Researcher: The binder covers a target surface made of two helical stretches and their neighbouring loops, with charged side chains on one side and hydrophobic ones and histidines on the other. The target is a hydrogenase maturation protease from Thermodesulfovibrio sp., and the design is a 64-residue minibinder.

Target: MQKKLNLEDFLDRLSGKIIIAGIGNSLRGDDAVGSYIVKNLQGRIKAVTLDCEDSPEKYIDKFIDLKPDLIIFIDAMRLNRQPGELIIISNKDIANKGTITHQTNLHLIIHYIKLHINPQIFIIGIQPEDTTFGNSISHKVRETANIICELFIERLSNDK

Starting binder: NEEELEAFKDFLMAYAAANGLEIVDTGERLKVYITDPGPDPKILEAVQILARQFDRARRALRAQ

In silico complex, binder last:
Amino acid sequence: MQKKLNLEDFLDRLSGKIIIAGIGNSLRGDDAVGSYIVKNLQGRIKAVTLDCEDSPEKYIDKFIDLKPDLIIFIDAMRLNRQPGELIIISNKDIANKGTITHQTNLHLIIHYIKLHINPQIFIIGIQPEDTTFGNSISHKVRETANIICELFIERLSNDK
Amino acid sequence: NEEELEAFKDFLMAYAAANGLEIVDTGERLKVYITDPGPDPKILEAVQILARQFDRARRALRAQ
């Protein structure tokens, strides 16, 4: 059984040194969603934003060197849900697996990070509609992405 | 520690094997070989990066 967190409740608990890492392929429609989100957050929130594109393994040294309290990965995930729906997965839920496993590369990266530091780790998974090469992000997925950005900015604003 | 790092190596080797790759540990570095035709190029690249990360971490531990 996967543990699901209400997005607003999740965001209310954010504290400490945070990295928000977007995963996405900008050439393949909704697979760009993680990258899209972090690009929109850069410079606007009190968290490190990291656009990993489709190769989060290339950023392992940065995760380890920054020694965050919390890492949030944002990625498209096939969840057998309606397009634009999301879930929030803790690293405990990843370890208990009974879900879609096309994210096994990310599991390896998380395992390696945890050999060196001890952050809390969450994944925000967004159900894609269309990942066709050359397409932009679909309306449903962009809607969810914009809501996520607004909530992060509201909770973690740089301004005061 | 080296024991935890060796456990990661076992996990990486199992992941590679499931994806048409074989990792051989020479004692100095991990070598990555293709064992099935046409592995996913992104998986190959990720395994190569993680193998290099492992090699670097192991060298650092042995230099202490």

Modeller: All the structures and changes in binding here are predictions, not measurements.

Researcher: Start with Leu50 to Asn, in the binder's second helix. The leucine rests against target Leu108.

Modeller: That is a large predicted loss, with no reliable placement of the binder. A polar amide probably suits this hydrophobic spot poorly.

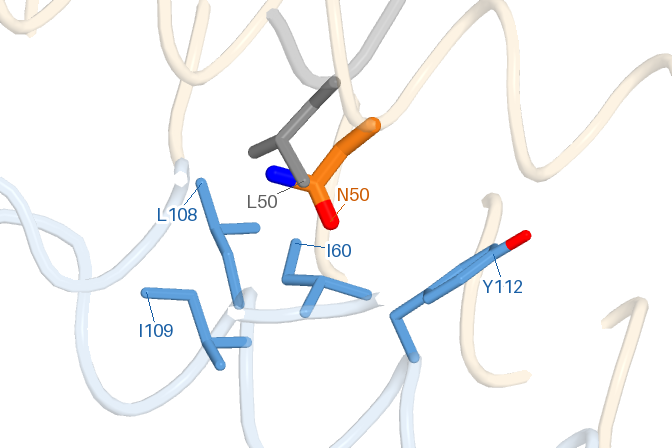
Leu50 to Asn near target Leu108 and Tyr112, with the old side chain gray, the new one orange and target residues blue. Each close-up shows one of several predicted models, with close polar atoms joined by dashes; a bond that most other predictions lack is treated as absent in the text.

Researcher: What about Glu45 to Ser? This glutamate, also in the second helix, pairs with target Lys58 but lies near target Glu57.

Modeller: It is predicted to be harmless, though no help. Serine makes no lasting contact, so losing an attraction and a repulsion together may even out.

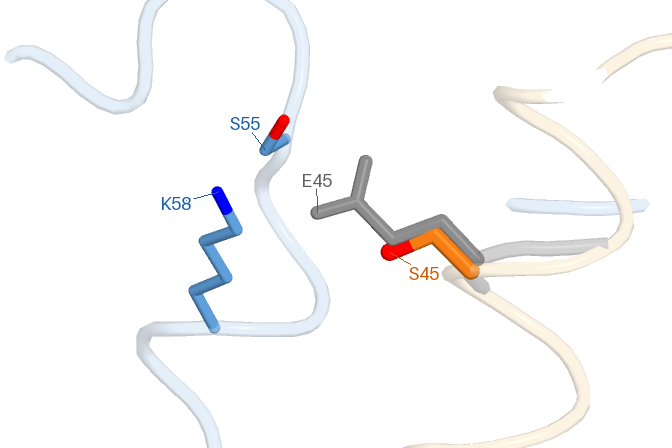
Glu45 to Ser beside target Ser55 and Lys58.

Researcher: Take Phe8 to Tyr with Leu50 to Ser. Phe8, in the first helix, lies against target Leu108, His111, Tyr112 and Leu115, and Leu50 shares that Leu108.

Modeller: The mutant scores far below the working design, still the starting sequence, and its position is uncertain. Both substitutions bring hydroxyls to hydrophobic contacts, and either could be responsible.

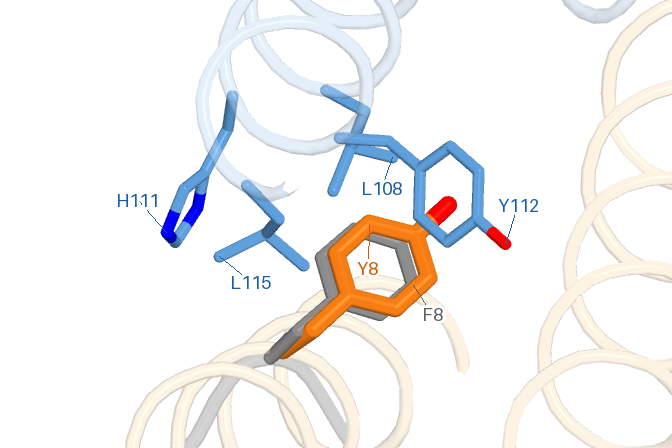
Phe8 to Tyr, overlaid on the earlier design's pose, with target Leu108, His111, Tyr112 and Leu115.

Researcher: And Ile49 to Thr? The isoleucine leans on target Glu57 and Lys58.

Modeller: The score is essentially unchanged, so Ile49 stays. Threonine touches only Glu57, suggesting that the Lys58 contact matters little.

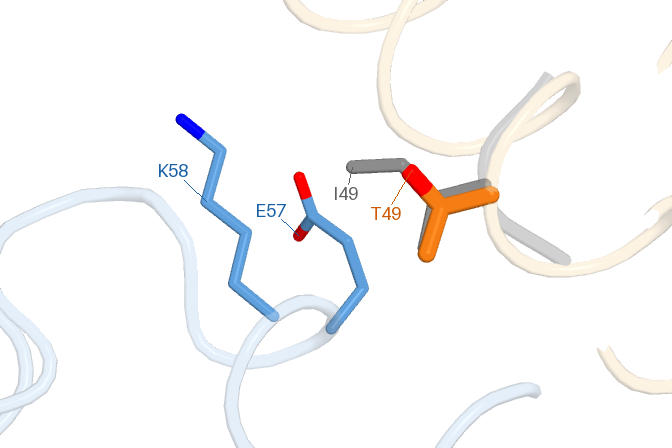
Ile49 to Thr beside target Glu57 and Lys58.

Researcher: Suppose Ile49 to Lys comes with Gln53 to His. Further along that helix, Gln53 touches target Ile60 and Tyr112, hydrogen bonding to Asp61 and the Tyr112 backbone.

Modeller: The pair is inferior by the score. Histidine keeps those contacts and adds a bond to Tyr112, while lysine touches only Glu57. Elsewhere, some packing is gained and binder Tyr15 slips off target Thr104. The contacts offer no clear explanation.

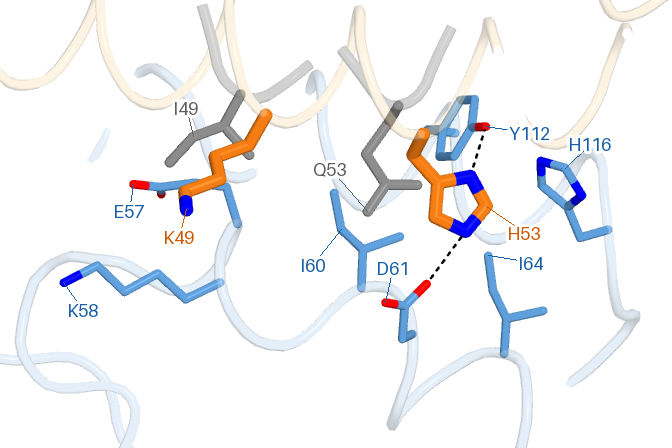
Gln53 to His and Ile49 to Lys near target Glu57, Lys58, Ile60, Asp61 and Tyr112.

Researcher: How does Glu45 to Arg fare, reversing the charge that pairs with target Lys58?

Modeller: It scores about level, and is not kept. Arginine hydrogen bonds to target Ser55 but puts a positive charge near Lys58. This position seems indifferent to charge.

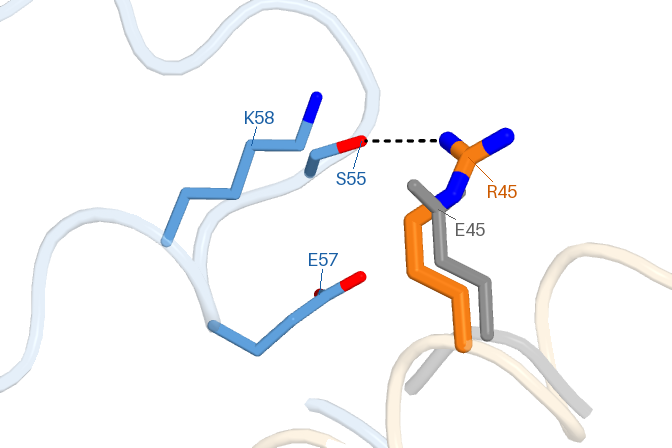
Glu45 to Arg with target Ser55, Glu57 and Lys58.

Researcher: What happens with Leu50 to Lys, at the contact with target Leu108?

Modeller: It is predicted to destabilize the complex greatly, leaving no dependable binding arrangement. As with asparagine, the likely cost is burying a polar group, this time a charged one.

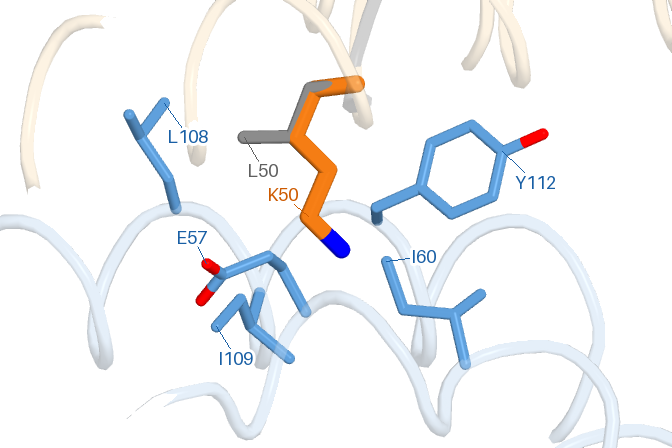
Leu50 to Lys, overlaid on the earlier design's pose, near target Ile60, Leu108 and Tyr112.

Researcher: Consider Glu45 to His with Arg56 to Tyr. The old residues form salt bridges with target Lys58 and Asp61, respectively.

Modeller: Together they are predicted to be very harmful, and the binder cannot be placed with confidence. Position 45 tolerates other substitutions, which casts suspicion on the lost arginine, but this mutant cannot separate them.

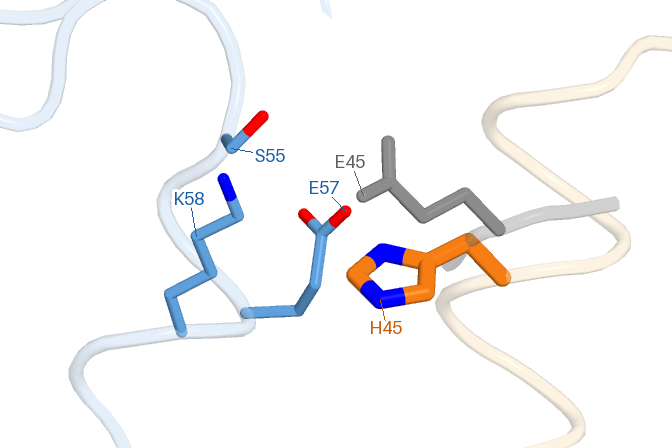
Glu45 to His near target Ser55, Glu57 and Lys58.

Researcher: What of Ala46 to Ser? The alanine, in the second helix, touches target Glu57.

Modeller: That is a predicted gain, and it becomes the working design. Serine keeps the contact and hydrogen bonds to target Asn105. Its hydroxyl apparently reaches a polar partner while adding little bulk.

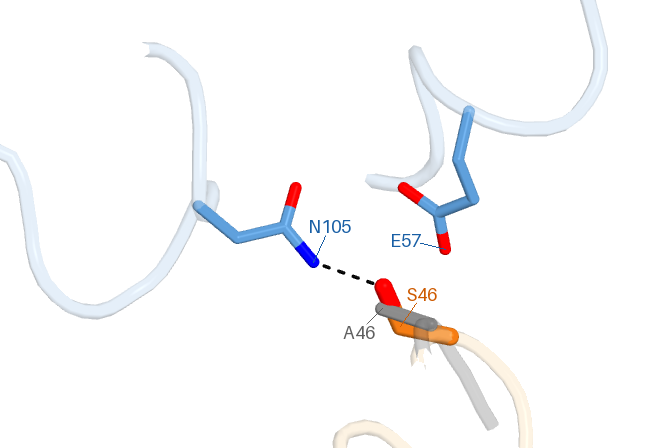
Ala46 to Ser with target Glu57 and Asn105.

Researcher: Now Phe8 to Tyr with Leu12 to Lys. Phe8 covers the target patch around Leu108 and Tyr112, whereas Leu12 only grazes Leu108.

Modeller: This scores far below the working design, with no trustworthy fit to the target. The hydroxyl, the charge or both may be unwelcome beside Leu108.

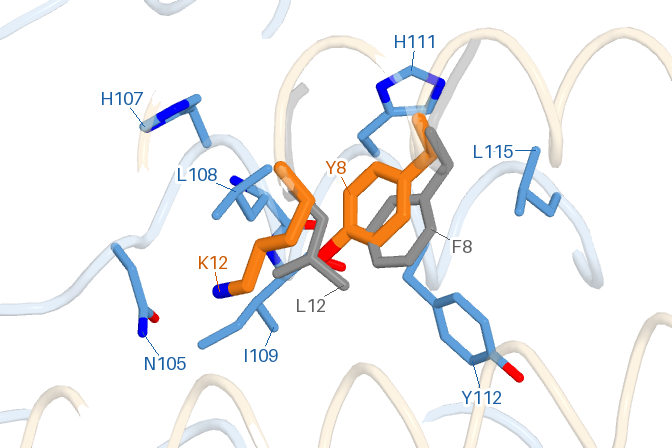
Phe8 to Tyr and Leu12 to Lys, overlaid on the earlier design's pose, near target Leu108, His111 and Tyr112.

Researcher: And Phe11 to Glu? That ring in the first helix rests on target His111.

Modeller: The predicted gain is large, and Glu11 joins Ser46 in the working design. Glutamate hydrogen bonds to His111 and lies against target His107 and Leu108, while binder Leu12 settles onto Leu108. A carboxylate probably complements these histidines better than a phenyl ring does.

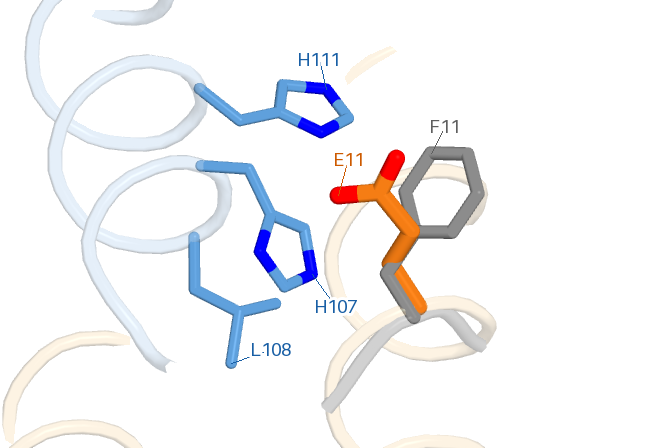
Phe11 to Glu with target His107, Leu108 and His111.

Researcher: Then Glu11 to Val with Leu12 to Val? Both touch target Leu108, and Glu11 also contacts His107 and bonds to His111.

Modeller: The mutant is markedly inferior by the score. Val11 reaches only Leu108, and Val12 hardly does. Lost reach and the missing hydrogen bond are plausible causes, and valine also favors helices less.

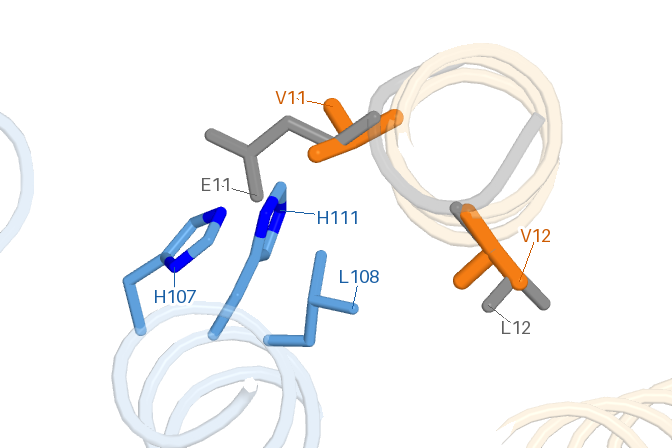
Glu11 to Val and Leu12 to Val near target His107, Leu108 and His111.

Researcher: What does Arg56 to Tyr do alone, replacing the partner of target Asp61?

Modeller: It is predicted to be harmful. Tyrosine finds no stable contact, so the salt bridge appears to be worth keeping.

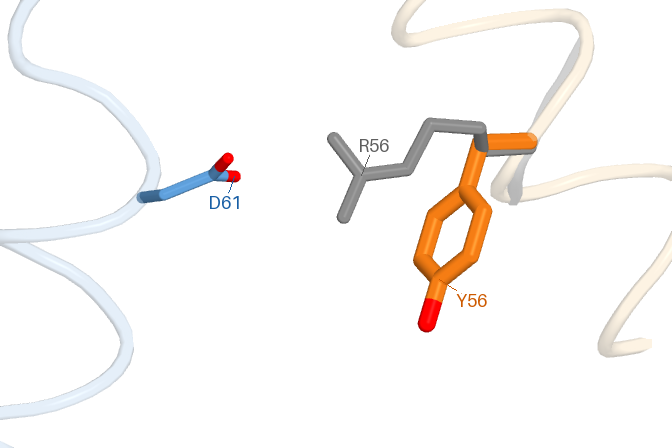
Arg56 to Tyr beside target Asp61.

Researcher: Take Tyr15 to Arg with Ala57 to Leu. Tyr15 bonds to target Thr104 and lies along Asn105 and Leu108. Binder Ala57 touches target Tyr112.

Modeller: The result is a large predicted loss. Arginine loses Thr104, and binder Lys42 loses a bond to the backbone of target Asp54. Leucine extends to target Leu115 and His116. The missing tyrosine may outweigh that extra packing, or leucine may crowd the site.

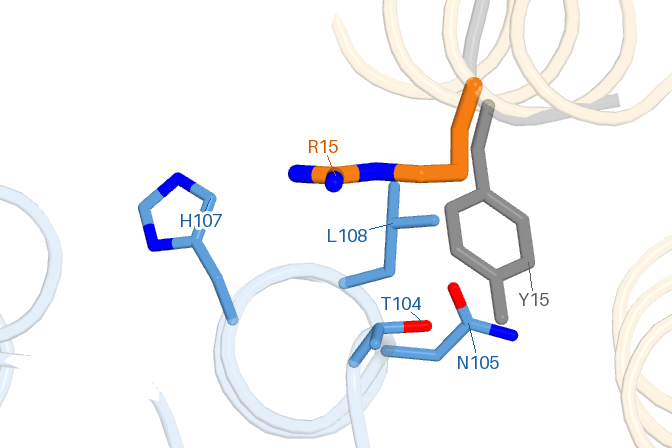
Tyr15 to Arg with target Thr104, Asn105, His107 and Leu108.

Researcher: How about Ala7 to Pro with Phe8 to Met? Ala7 just brushes target His111, while Phe8 spans Leu108, His111, Tyr112 and Leu115.

Modeller: They are predicted to destabilize the complex substantially. Proline makes no persistent contact and methionine misses Leu108. Despite some new contacts, binder Tyr15, Lys42 and Gln53 lose hydrogen bonds. Proline may distort the helix, so methionine's share is unclear.

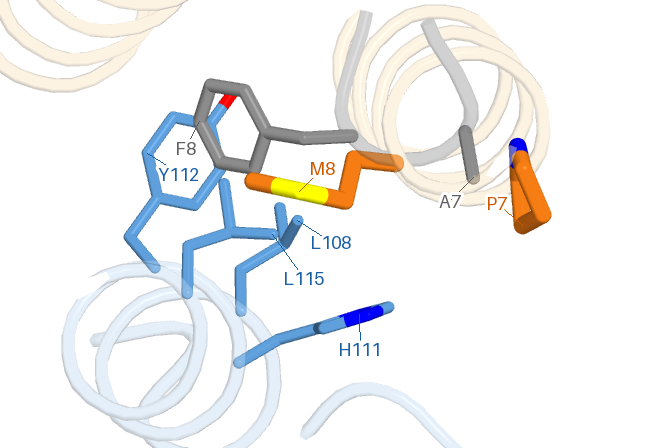
Phe8 to Met and Ala7 to Pro near target Leu108, His111, Tyr112 and Leu115.

Researcher: And Glu4 to Ala with Phe8 to Ile? Glu4 skims target His111 and Leu115, beside the patch Phe8 covers.

Modeller: This mutant scores far below the working design. Alanine only grazes Leu115, and isoleucine misses Leu108. Binder Ser46 and Leu50 gain hydrogen bonds, but Tyr15 and Gln53 lose some. Removing the ring is the likelier cause, though it is not isolated.

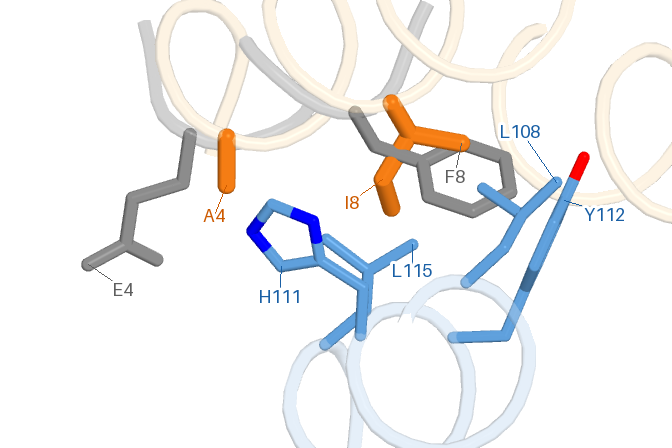
Phe8 to Ile and Glu4 to Ala near target Leu108, His111, Tyr112 and Leu115.

Researcher: Consider Gln53 to Leu with Ala57 to Asp. Gln53 touches target Ile60 and bonds to Asp61 and Tyr112. Ala57 also rests on Tyr112.

Modeller: The pair is predicted to be helpful, and both enter the working design. Leucine gives up the hydrogen bonds but still lies against Ile60 and Tyr112. Aspartate touches Tyr112 and bonds to it and to target His116. Hydrophobic packing and polar bonding may be better divided this way, though neither substitution can be credited alone.

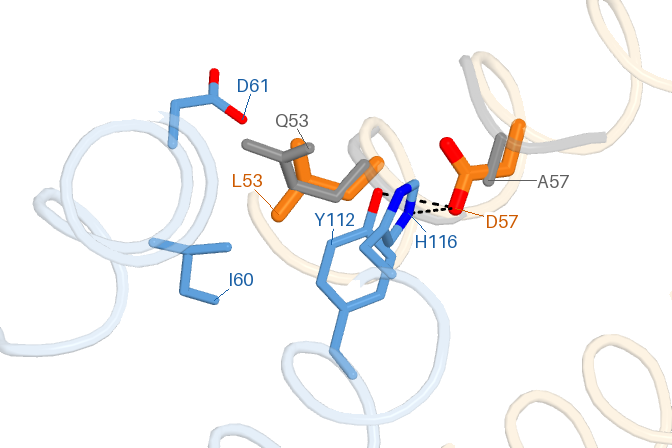
Gln53 to Leu and Ala57 to Asp with target Ile60, Asp61, Tyr112 and His116.

Researcher: What about Phe8 to Asn, where the ring meets target Leu108, His111, Tyr112 and Leu115?

Modeller: It is predicted to be very harmful. Asparagine retains only Leu115, and binder Leu12 loses Leu108, although Glu11 gains packing on His111. A small polar side chain probably cannot cover this patch.

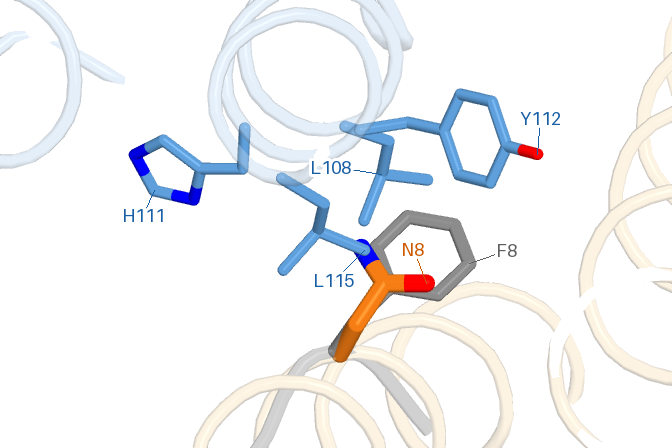
Phe8 to Asn with target Leu108, His111, Tyr112 and Leu115.

Researcher: Which design comes out best overall?

Modeller: The one carrying Phe11 to Glu, Ala46 to Ser, Gln53 to Leu and Ala57 to Asp. It scores far above the start, with a confidently predicted interface.

Final binder: NEEELEAFKDELMAYAAANGLEIVDTGERLKVYITDPGPDPKILESVQILARLFDRDRRALRAQ

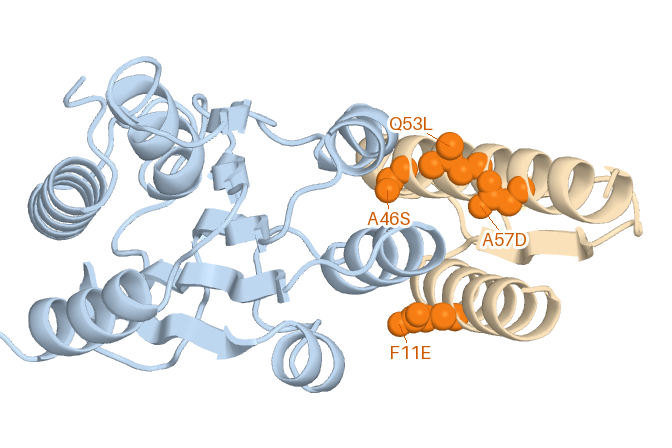
The final complex, with the target pale blue, the binder pale orange and side chains that differ from the start as orange spheres.

Researcher: So what does this target want from a binder?

Modeller: The predictions favor a hydrophobic centre, with binder Phe8 and Leu50 on the patch around target Leu108, supported by Leu12 and by Leu53 on target Ile60 and Tyr112. Around it they favor matched polar groups: Glu11 for target His111, a small hydroxyl at 46 for target Asn105, and Arg56 for target Asp61. Tyr15 at target Thr104 and Asp57 at target His116 fit that pattern, though the evidence for them, as for Leu12 and Leu53, comes from paired substitutions. Binder position 45 accepts serine or arginine, and 49 accepts threonine. The predictions argue against polar or charged side chains at 50, giving up the phenylalanine at 8, and breaking the salt bridge at 56.